Designing a minibinder for a fungal acyl carrier protein

The target is a putative mitochondrial acyl carrier protein from Ascomycota, and its designed partner is an 82-residue helical minibinder.

Target sequence: MLSRFSSQLRFISAVRPVIPKFQPLRFYSVARPDAEKRILKVVSSFDKIQDPKKVTPTSTFANDLGLDSLDAVEVVMAIEEEFSIQIPDKDADEITSVGDAISYITKNPEAK

Starting binder: QPSYMRRYKLREYRPILERLLVEMGVPAELRRDVKDEVIRIAIYISEEEAESVFREIIREVLARAAQGGGARRRAAKAAARQ

This is the structural model for those sequences.
């Protein structure tokens, strides 16, 4: 007589993951193809670049693109502006090529 | 410790440095050496000191180049005597 206890209500909690928002994670970093495209544009648009065709994903600022040390600083600052981040001076010193910049941006969770 | 101050200082200092490179007749092949040295010390200098410090760096780079050239000439001269 008392079959009022429908079992339909019991499955709700089994389906729901009770895990809190354990995220996030580093999944918000810029994808490598997007970072590459945007960095290539920033670097090739830099006013001291004499030949934009030399700007490739592996080009070095000094040897391949002919930039001096102060030009490289300004390129890194333009990259900071593009991705809305601040790169510590220590990390910026290691960015000597387009490839270095791409790698840094894809690893940086703050890059947008 | 502001970890990004060097880059902003270098943007402000660049016009001073470029003027001094011309005024002091720094050869093109040595200008990279001067800029590399400025990069290393920029965080330690003030805007007020920038011109005097850059003149000192330029003098040091020119002196090292003259010293190295003299050392090569002395080595070549010694070899010629043997």
């Amino acid at each position: 007589m008392l079959s009022r206890f429908s079992s339909q209500l019991r499955f709700i909690s089994a389906v729901r993951p009770v895990i809190p928002k354990f995220q996030p994670l580093r999944f918000y970093s810029v994808a490598r193809p997007d970072a590459e495209k945007r960095i290539l544009k920033v670097v090739s648009s830099f006013d001291k670049i004499q030949d934009p065709k030399k700007v490739t994903p592996t080009s070095t600022f000094a040897n391949d693109l002919g930039l001096d040390s102060l030009d490289a600083v300004e390129v890194v600052m333009a990259i900071e502006e593009e991705f809305s981040i601040q790169i510590p001076d220590k990390d910026a010193d290691e960015i000597t090529s387009v490839g270095d910049a791409i790698s840094y941006i894809t690893k940086n969770p703050e890059a947008k | 410790q502001p970890s990004y101050m060097r880059r902003y200082k270098l943007r402000e200092y660049r016009p001073i440095l470029e003027r001094l490179l011309v005024e002091m007749g720094v050869p093109a092949e040595l200008r990279r050496d001067v800029k590399d040295e400025v990069i290393r010390i920029a965080i330690y200098i003030s805007e007020e000191e920038a011109e005097s410090v850059f003149r000192e760096i330029i003098r040091e780079v020119l002196a090292r180049a003259a010293q190295g050239g003299g050392a090569r000439r002395r080595a070549a001269k010694a070899a010629a005597r043997q």

The target site is mostly helical and strongly acidic. Asp68, Asp71, Glu74, Glu80, Asp89 and Asp93 share it with the hydrophobic Leu70, Val73, Val76 and Met77. The binder's N-terminal loop lies along target residues Gln86 to Asp89, its first helix crosses the hydrophobic patch, and its second helix meets Asp68 to Leu70.

All structures and binding changes here come from computation on predicted interfaces, not from measurement. Each trial mutates the parent sequence, meaning the best design so far.

Trial 1. R32E/R72A changes two binder arginines: Arg32 in the second helix, which grazes target Leu67, and Arg72 in the fourth, which has no lasting target contact. Predicted binding is stronger, and both mutations are kept. Glu32 hydrogen bonds to the backbone and side chain of target Ser69, which plausibly outweighs the cost of resting against the negative Asp68.

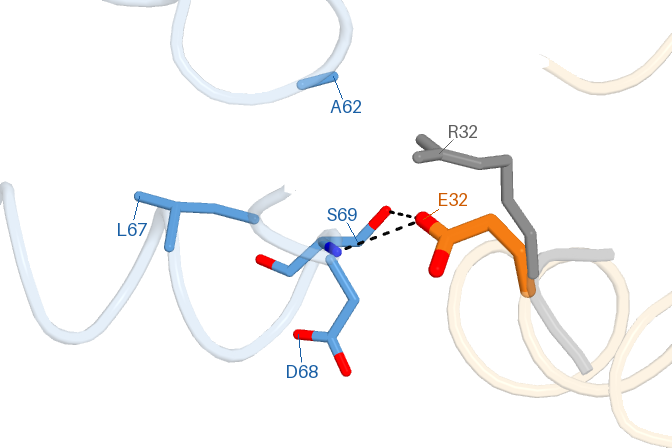
R32E beside target Leu67, Asp68 and Ser69, with the old side chain gray, the new one orange and target residues blue. In every panel, a dashed line is a polar contact in that particular model; only those that persist from model to model count as bonds in the text.

Trial 2. S3G removes the side chain of Ser3, a binder loop residue that hydrogen bonds to target Asp89. Predicted affinity is lower. Glycine keeps the backbone-to-backbone bond but loses the side-chain one, and binder Pro2, Tyr4 and Arg6 also lose contacts. The more flexible residue probably loosens the whole stretch.

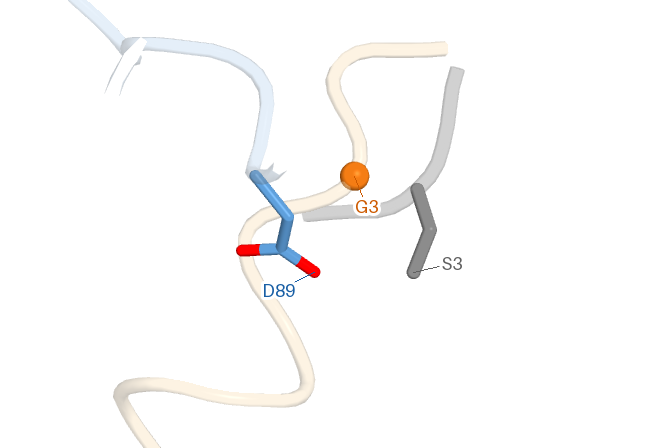
S3G next to target Asp89.

Trial 3. R7E/Q82D reverses the charge of Arg7 in the first helix, which touches target Met77 and forms a salt bridge with Glu80, and also replaces the binder's terminal Gln82, outside the interface. Predicted binding is far weaker, and no reliable bound arrangement emerges. Repulsion between Glu7 and the acidic site is the likeliest cause, although the two mutations are not separated.

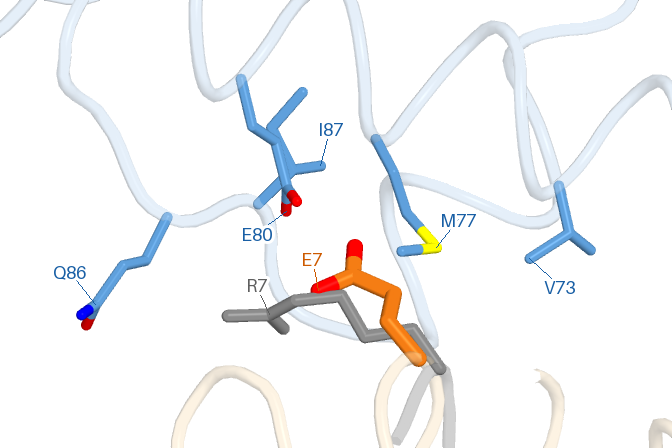
R7E among target Val73, Met77, Glu80 and Ile87.

Trial 4. R11L puts leucine in place of the first helix's Arg11, which rests on target Met77. This is predicted to diminish binding sharply, leaving the binder's placement uncertain. Leucine is a natural partner for methionine, so the result suggests that arginine's reach or positive charge matters here.

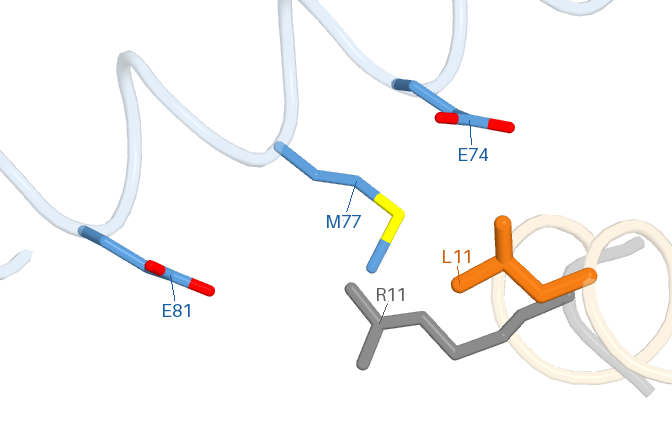
R11L near target Glu74, Met77 and Glu81.

Trial 5. L10N swaps binder Leu10, which sits against target Leu70 and Val73, for a polar residue of similar size. Predicted affinity is much lower, and the complex cannot be modelled with confidence. An amide buried against these hydrocarbon side chains would probably give up water without finding new hydrogen bond partners.

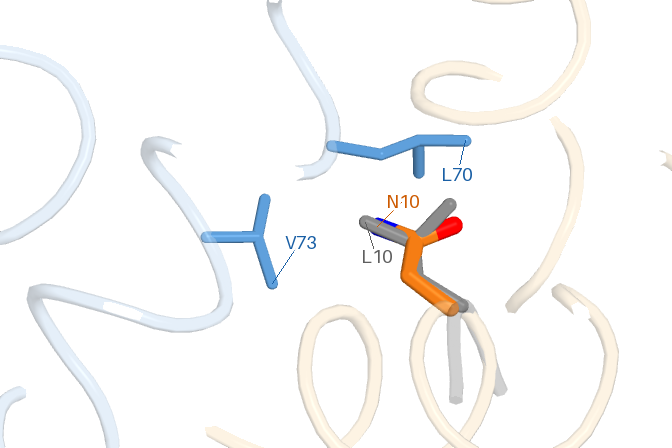
L10N facing target Leu70 and Val73.

Trial 6. E32R restores the original arginine where binder Glu32 bonds to target Ser69, leaving R72A in place. Predicted binding is weaker. Arg32 loses the Ser69 bonds and only brushes target Gly66, Leu67 and Asp68. This isolates a benefit from Glu32: even on an acidic target, a well-placed hydrogen bond acceptor can apparently be worth more than a positive charge.

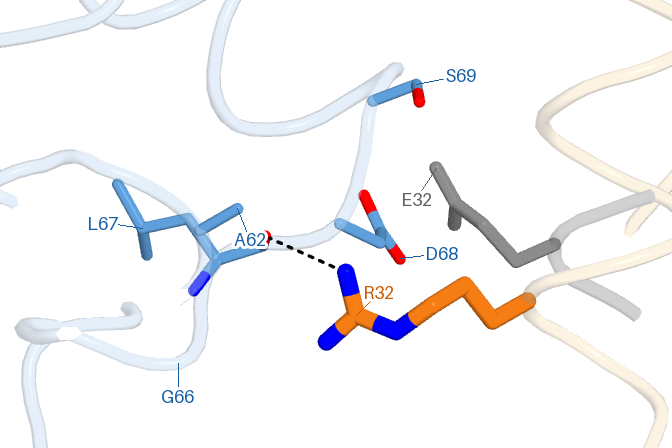
E32R alongside target Gly66, Leu67, Asp68 and Ser69.

Trial 7. Y4E/R6Y alters binder Tyr4, which lies along target Gln86, Ile87 and Pro88, and binder Arg6, which hydrogen bonds to Asp89 and pairs with Asp93. Predicted affinity is far lower, with no dependable structure to inspect. Trading a positive charge for a negative one near these acids may be responsible, as may losing the ring at position 4.

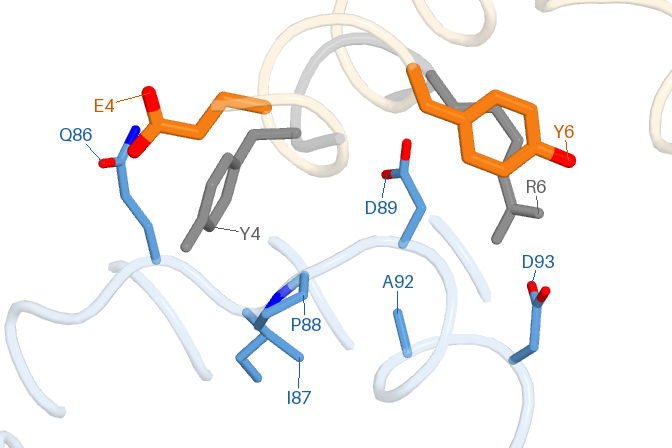
Y4E/R6Y laid onto the parent's pose, near target Gln86, Pro88, Asp89 and Asp93.

Trial 8. L10F places an aromatic ring where binder Leu10 meets target Leu70 and Val73. The mutation is predicted to diminish binding, and the new contacts are too uncertain to read. Being hydrophobic is evidently not enough at this position, where phenylalanine may be too bulky.

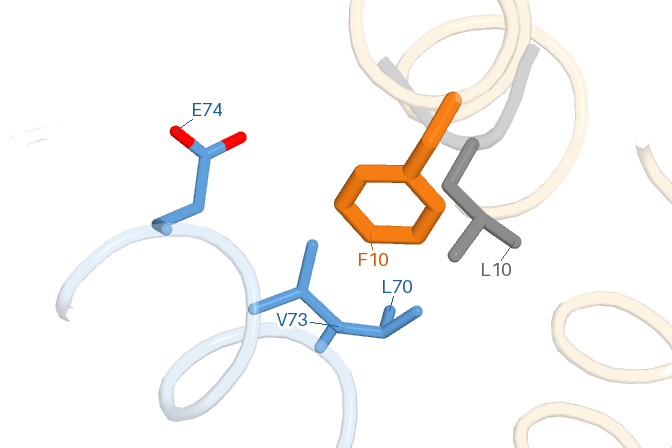
L10F beside target Leu70, Val73 and Glu74.

Trial 9. Y4F/L10F repeats that replacement of Leu10 and also removes the hydroxyl from binder Tyr4, which lines target Gln86 to Pro88. Predicted binding is weaker than the parent's. Phe4 retains only Gln86 and Phe10 only Leu70. Binder Arg7 and Tyr8 pick up contacts, but Pro2 and Ser3 lose some, suggesting a shifted fit that costs the loop part of its grip.

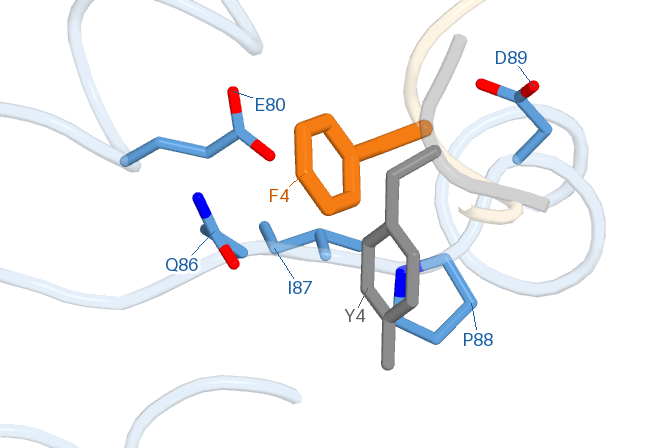
Y4F along target Gln86, Ile87 and Pro88.

Trial 10. L10V/K35H shortens binder Leu10, on target Leu70 and Val73, and replaces the second helix's Lys35, which pairs with target Asp68 and touches Leu70. The combination is predicted to boost binding and becomes the parent sequence. Val10 keeps Val73, His35 keeps Leu70, and binder Arg7 settles against target Val73 and Val76. Better packing may compensate for the salt bridges that Lys35 and binder Arg14 had made to Asp68, but neither mutation can be credited alone.

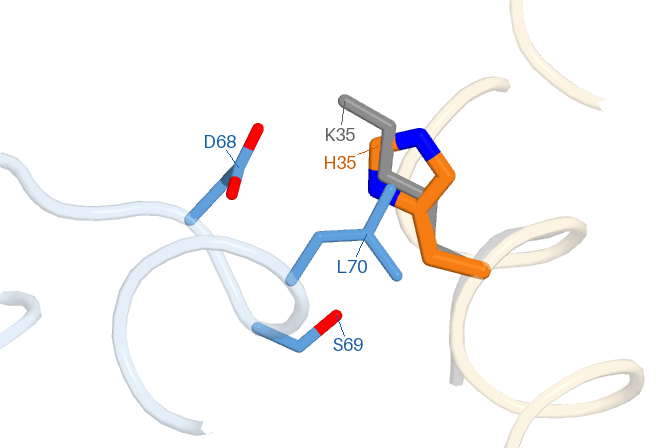
K35H near target Asp68, Ser69 and Leu70.

Trial 11. S3G/F54L changes binder Ser3, bonded to target Asp89, together with Phe54, a third-helix residue with no sustained target contact. Predicted affinity is much lower. The side-chain bond to Asp89 disappears again, while binder Tyr4 leaves target Ile87 and Arg7 leaves Val76. The drop exceeds that of S3G alone, so F54L may disturb the binder's fold, though the parent sequence also differs.

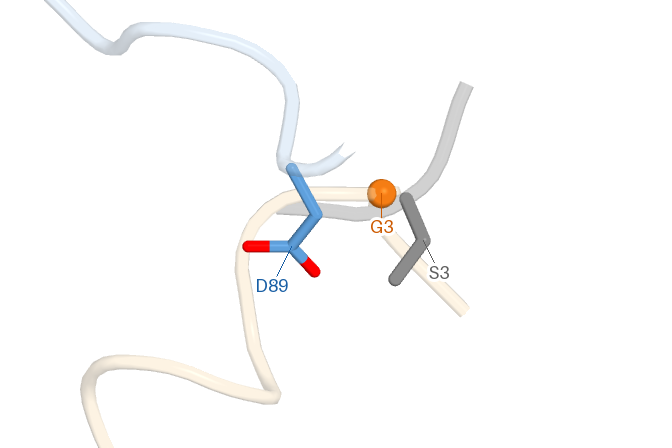
S3G shown with target Asp89.

Trial 12. M5E/H35R replaces binder Met5, which just reaches target Asp89, and His35, which leans on target Leu70. Predicted binding is far weaker. Yet Glu5 makes a backbone hydrogen bond to Asp89, and binder Arg35 and Arg14 both form salt bridges with Asp68. Arg7 comes away from target Val73 and Val76, hinting that this packing matters more than those bridges. Placing another acid near Asp89 could also hurt.

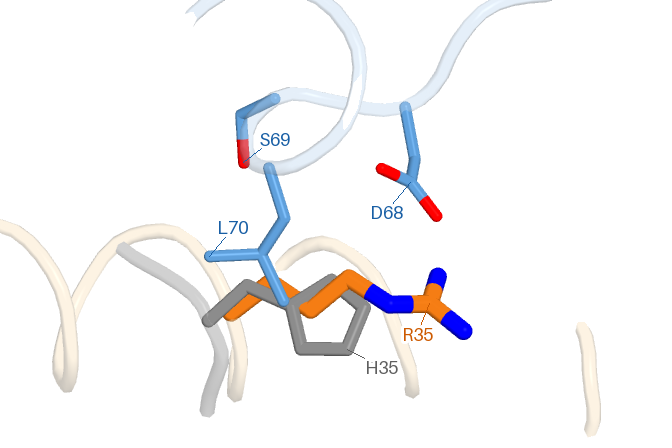
H35R next to target Asp68, Ser69 and Leu70.

Trial 13. Y4R/R11M changes binder Tyr4, on target Gln86 to Pro88, and Arg11, which now pairs with target Glu74 as well as touching Met77. The pair is predicted to diminish binding greatly. Arg4 bridges to target Glu80 but abandons Ile87 and Pro88. Met11 spreads over Leu70, Val73, Glu74 and Met77 without a salt bridge, and binder Arg7 loses Val76 and Met77. The new contacts seem poor substitutes for the old.

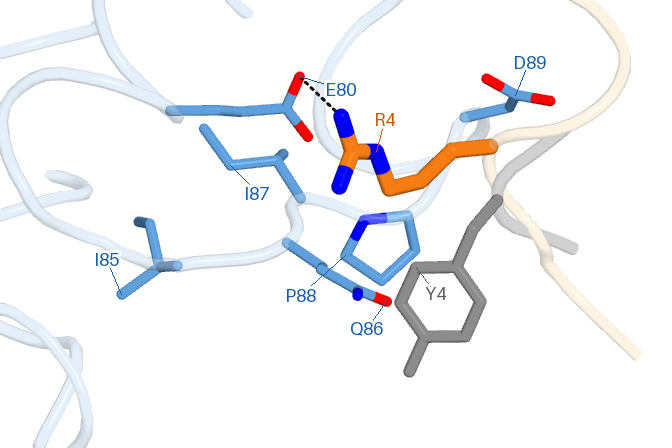
Y4R among target Glu80, Gln86, Ile87 and Pro88.

Trial 14. R7Y/R11H exchanges two first-helix arginines for rings. In this parent, Arg7 touches target Val73, Val76, Met77 and Ala92, pairs with Glu80 and Asp89, and hydrogen bonds to the Ile87 backbone, while Arg11 engages Glu74 and Met77. Predicted affinity is far lower, and no convincing complex forms in the model. The likely reason is that neither replacement offers a dependable positive charge.

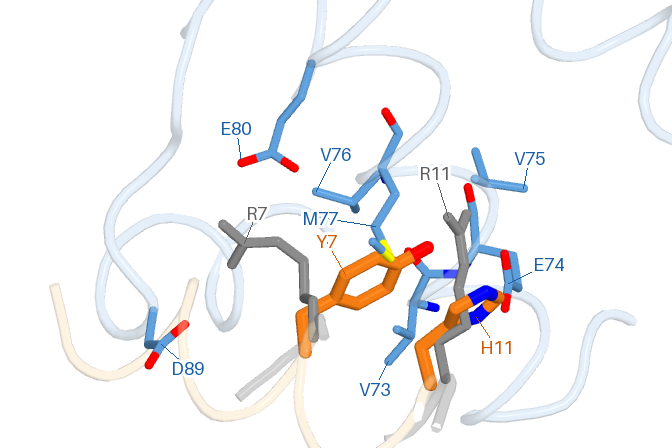
R7Y/R11H laid onto the parent's pose, with target Glu74, Met77, Glu80 and Asp89.

Trial 15. R7F changes only binder Arg7, with the same mix of hydrophobic and polar partners. Predicted binding is much weaker, again without a trustworthy bound structure. A phenyl ring could cover the target's valines but cannot form salt bridges or donate a hydrogen bond. Together with the glutamate and tyrosine variants, this suggests a need for both arginine's long stem and its charged tip.

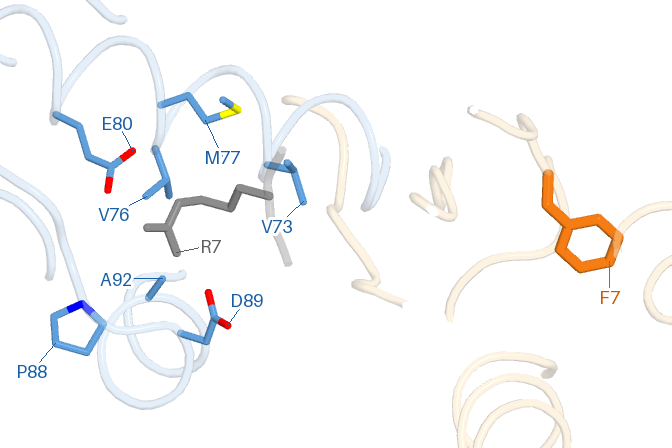
R7F laid onto the parent's pose, amid target Val73, Val76, Met77, Glu80 and Asp89.

Trial 16. S46E adds a negative charge at Ser46, in a binder loop that makes no regular contact with the target. Predicted affinity is higher, and the mutation is carried forward. Glu46 does not engage the target either, so the contacts do not explain the gain.

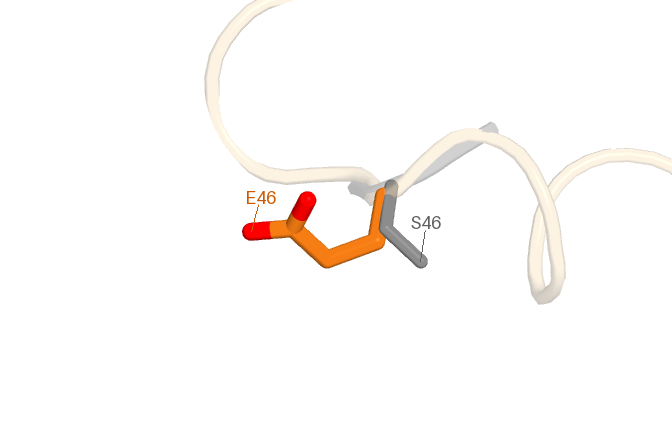
S46E, with no target residue close enough to be drawn.

Trial 17. Y8Q/D36L replaces the first helix's Tyr8, which rests on target Met77, and the second helix's Asp36, now only skimming target Ser69. Predicted binding is stronger, so both join the parent sequence. Gln8 has little contact with Met77, Leu36 sits against Ser69, and binder Met5 gains a backbone hydrogen bond to Asp89. Exchanging an acid for a hydrophobic residue near this negative surface may help, but the two effects are not separated.

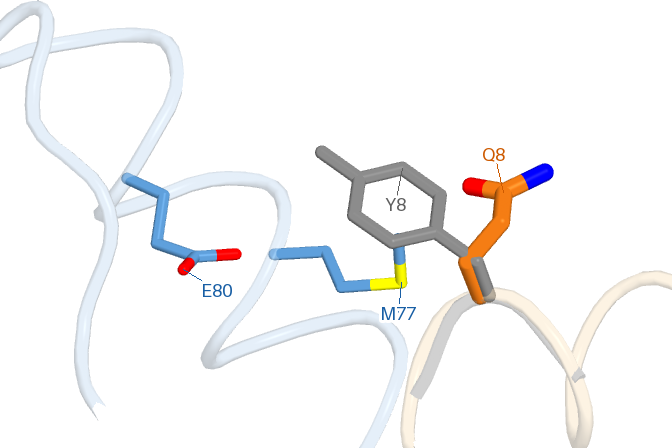
Y8Q beside target Met77 and Glu80.

Trial 18. R14N/E32M neutralizes two binder residues. Arg14 touches target Leu70 and pairs with Asp71, though it lies near the positive Lys48; Glu32 bonds to target Ser69 beside the negative Asp68. The mutations are predicted to diminish binding severely, and the binder's position becomes uncertain. Any relief from like charges is probably outweighed by losing the salt bridge, the hydrogen bonds or both.

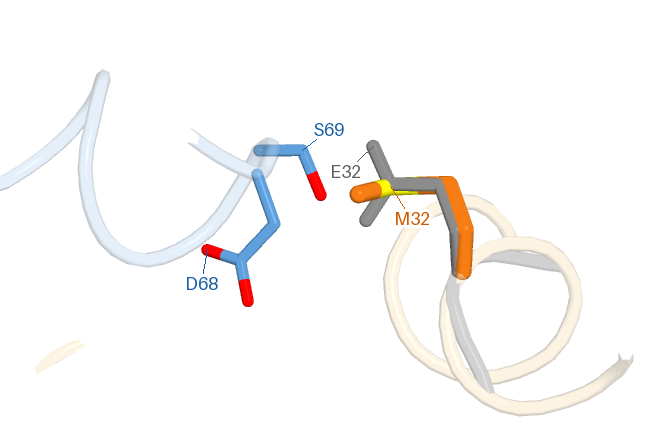
E32M laid onto the parent's pose, by target Asp68 and Ser69.

The best design overall comes from trial 17 and carries Y8Q/L10V/R32E/K35H/D36L/S46E/R72A. Its predicted binding is far stronger than the starting binder's, and its interface is modelled with confidence.

Final binder: QPSYMRRQKVREYRPILERLLVEMGVPAELREDVHLEVIRIAIYIEEEEAESVFREIIREVLARAAQGGGAARRAAKAAARQ

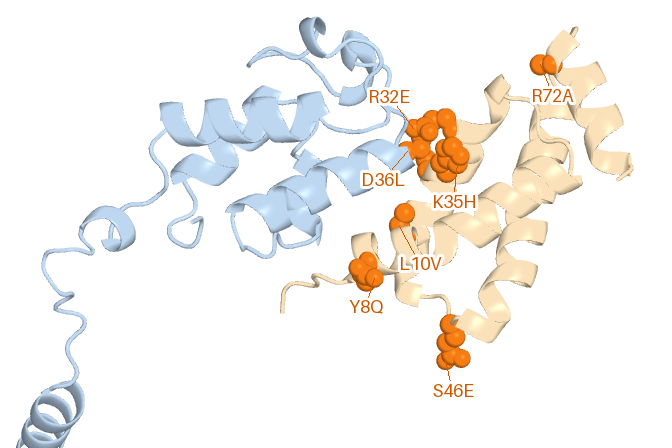
The final complex, with the target pale blue, the binder pale orange and side chains that differ from the start as orange spheres.

The predictions favor a binder whose first helix presents arginines to the target's acids: Arg6 to Asp93, Arg7 to Glu80 and Asp89, Arg11 to Glu74, and Arg14 to Asp71. The evidence is clearest for Arg7 and Arg11, each of which is tested alone and also lies on the hydrophobic patch. Position 10 suits a modest aliphatic side chain against target Val73. In the N-terminal loop, the preference is for serine at position 3 to bond with target Asp89, and tyrosine at position 4 to cover Gln86 to Pro88.

On the second helix, the predictions favor an acceptor such as Glu32 for target Ser69, with His35, Leu36 and Ile39 packing around Ser69 and Leu70, although His35 and Leu36 each arrive with another mutation and Ile39 is never varied. They argue against glycine at position 3, polar or bulky aromatic residues at position 10, and replacing the first helix's interface arginines. They also discourage adding positive charge simply because the target is acidic: variants that introduce arginine at position 4, 32 or 35 all have lower predicted affinity.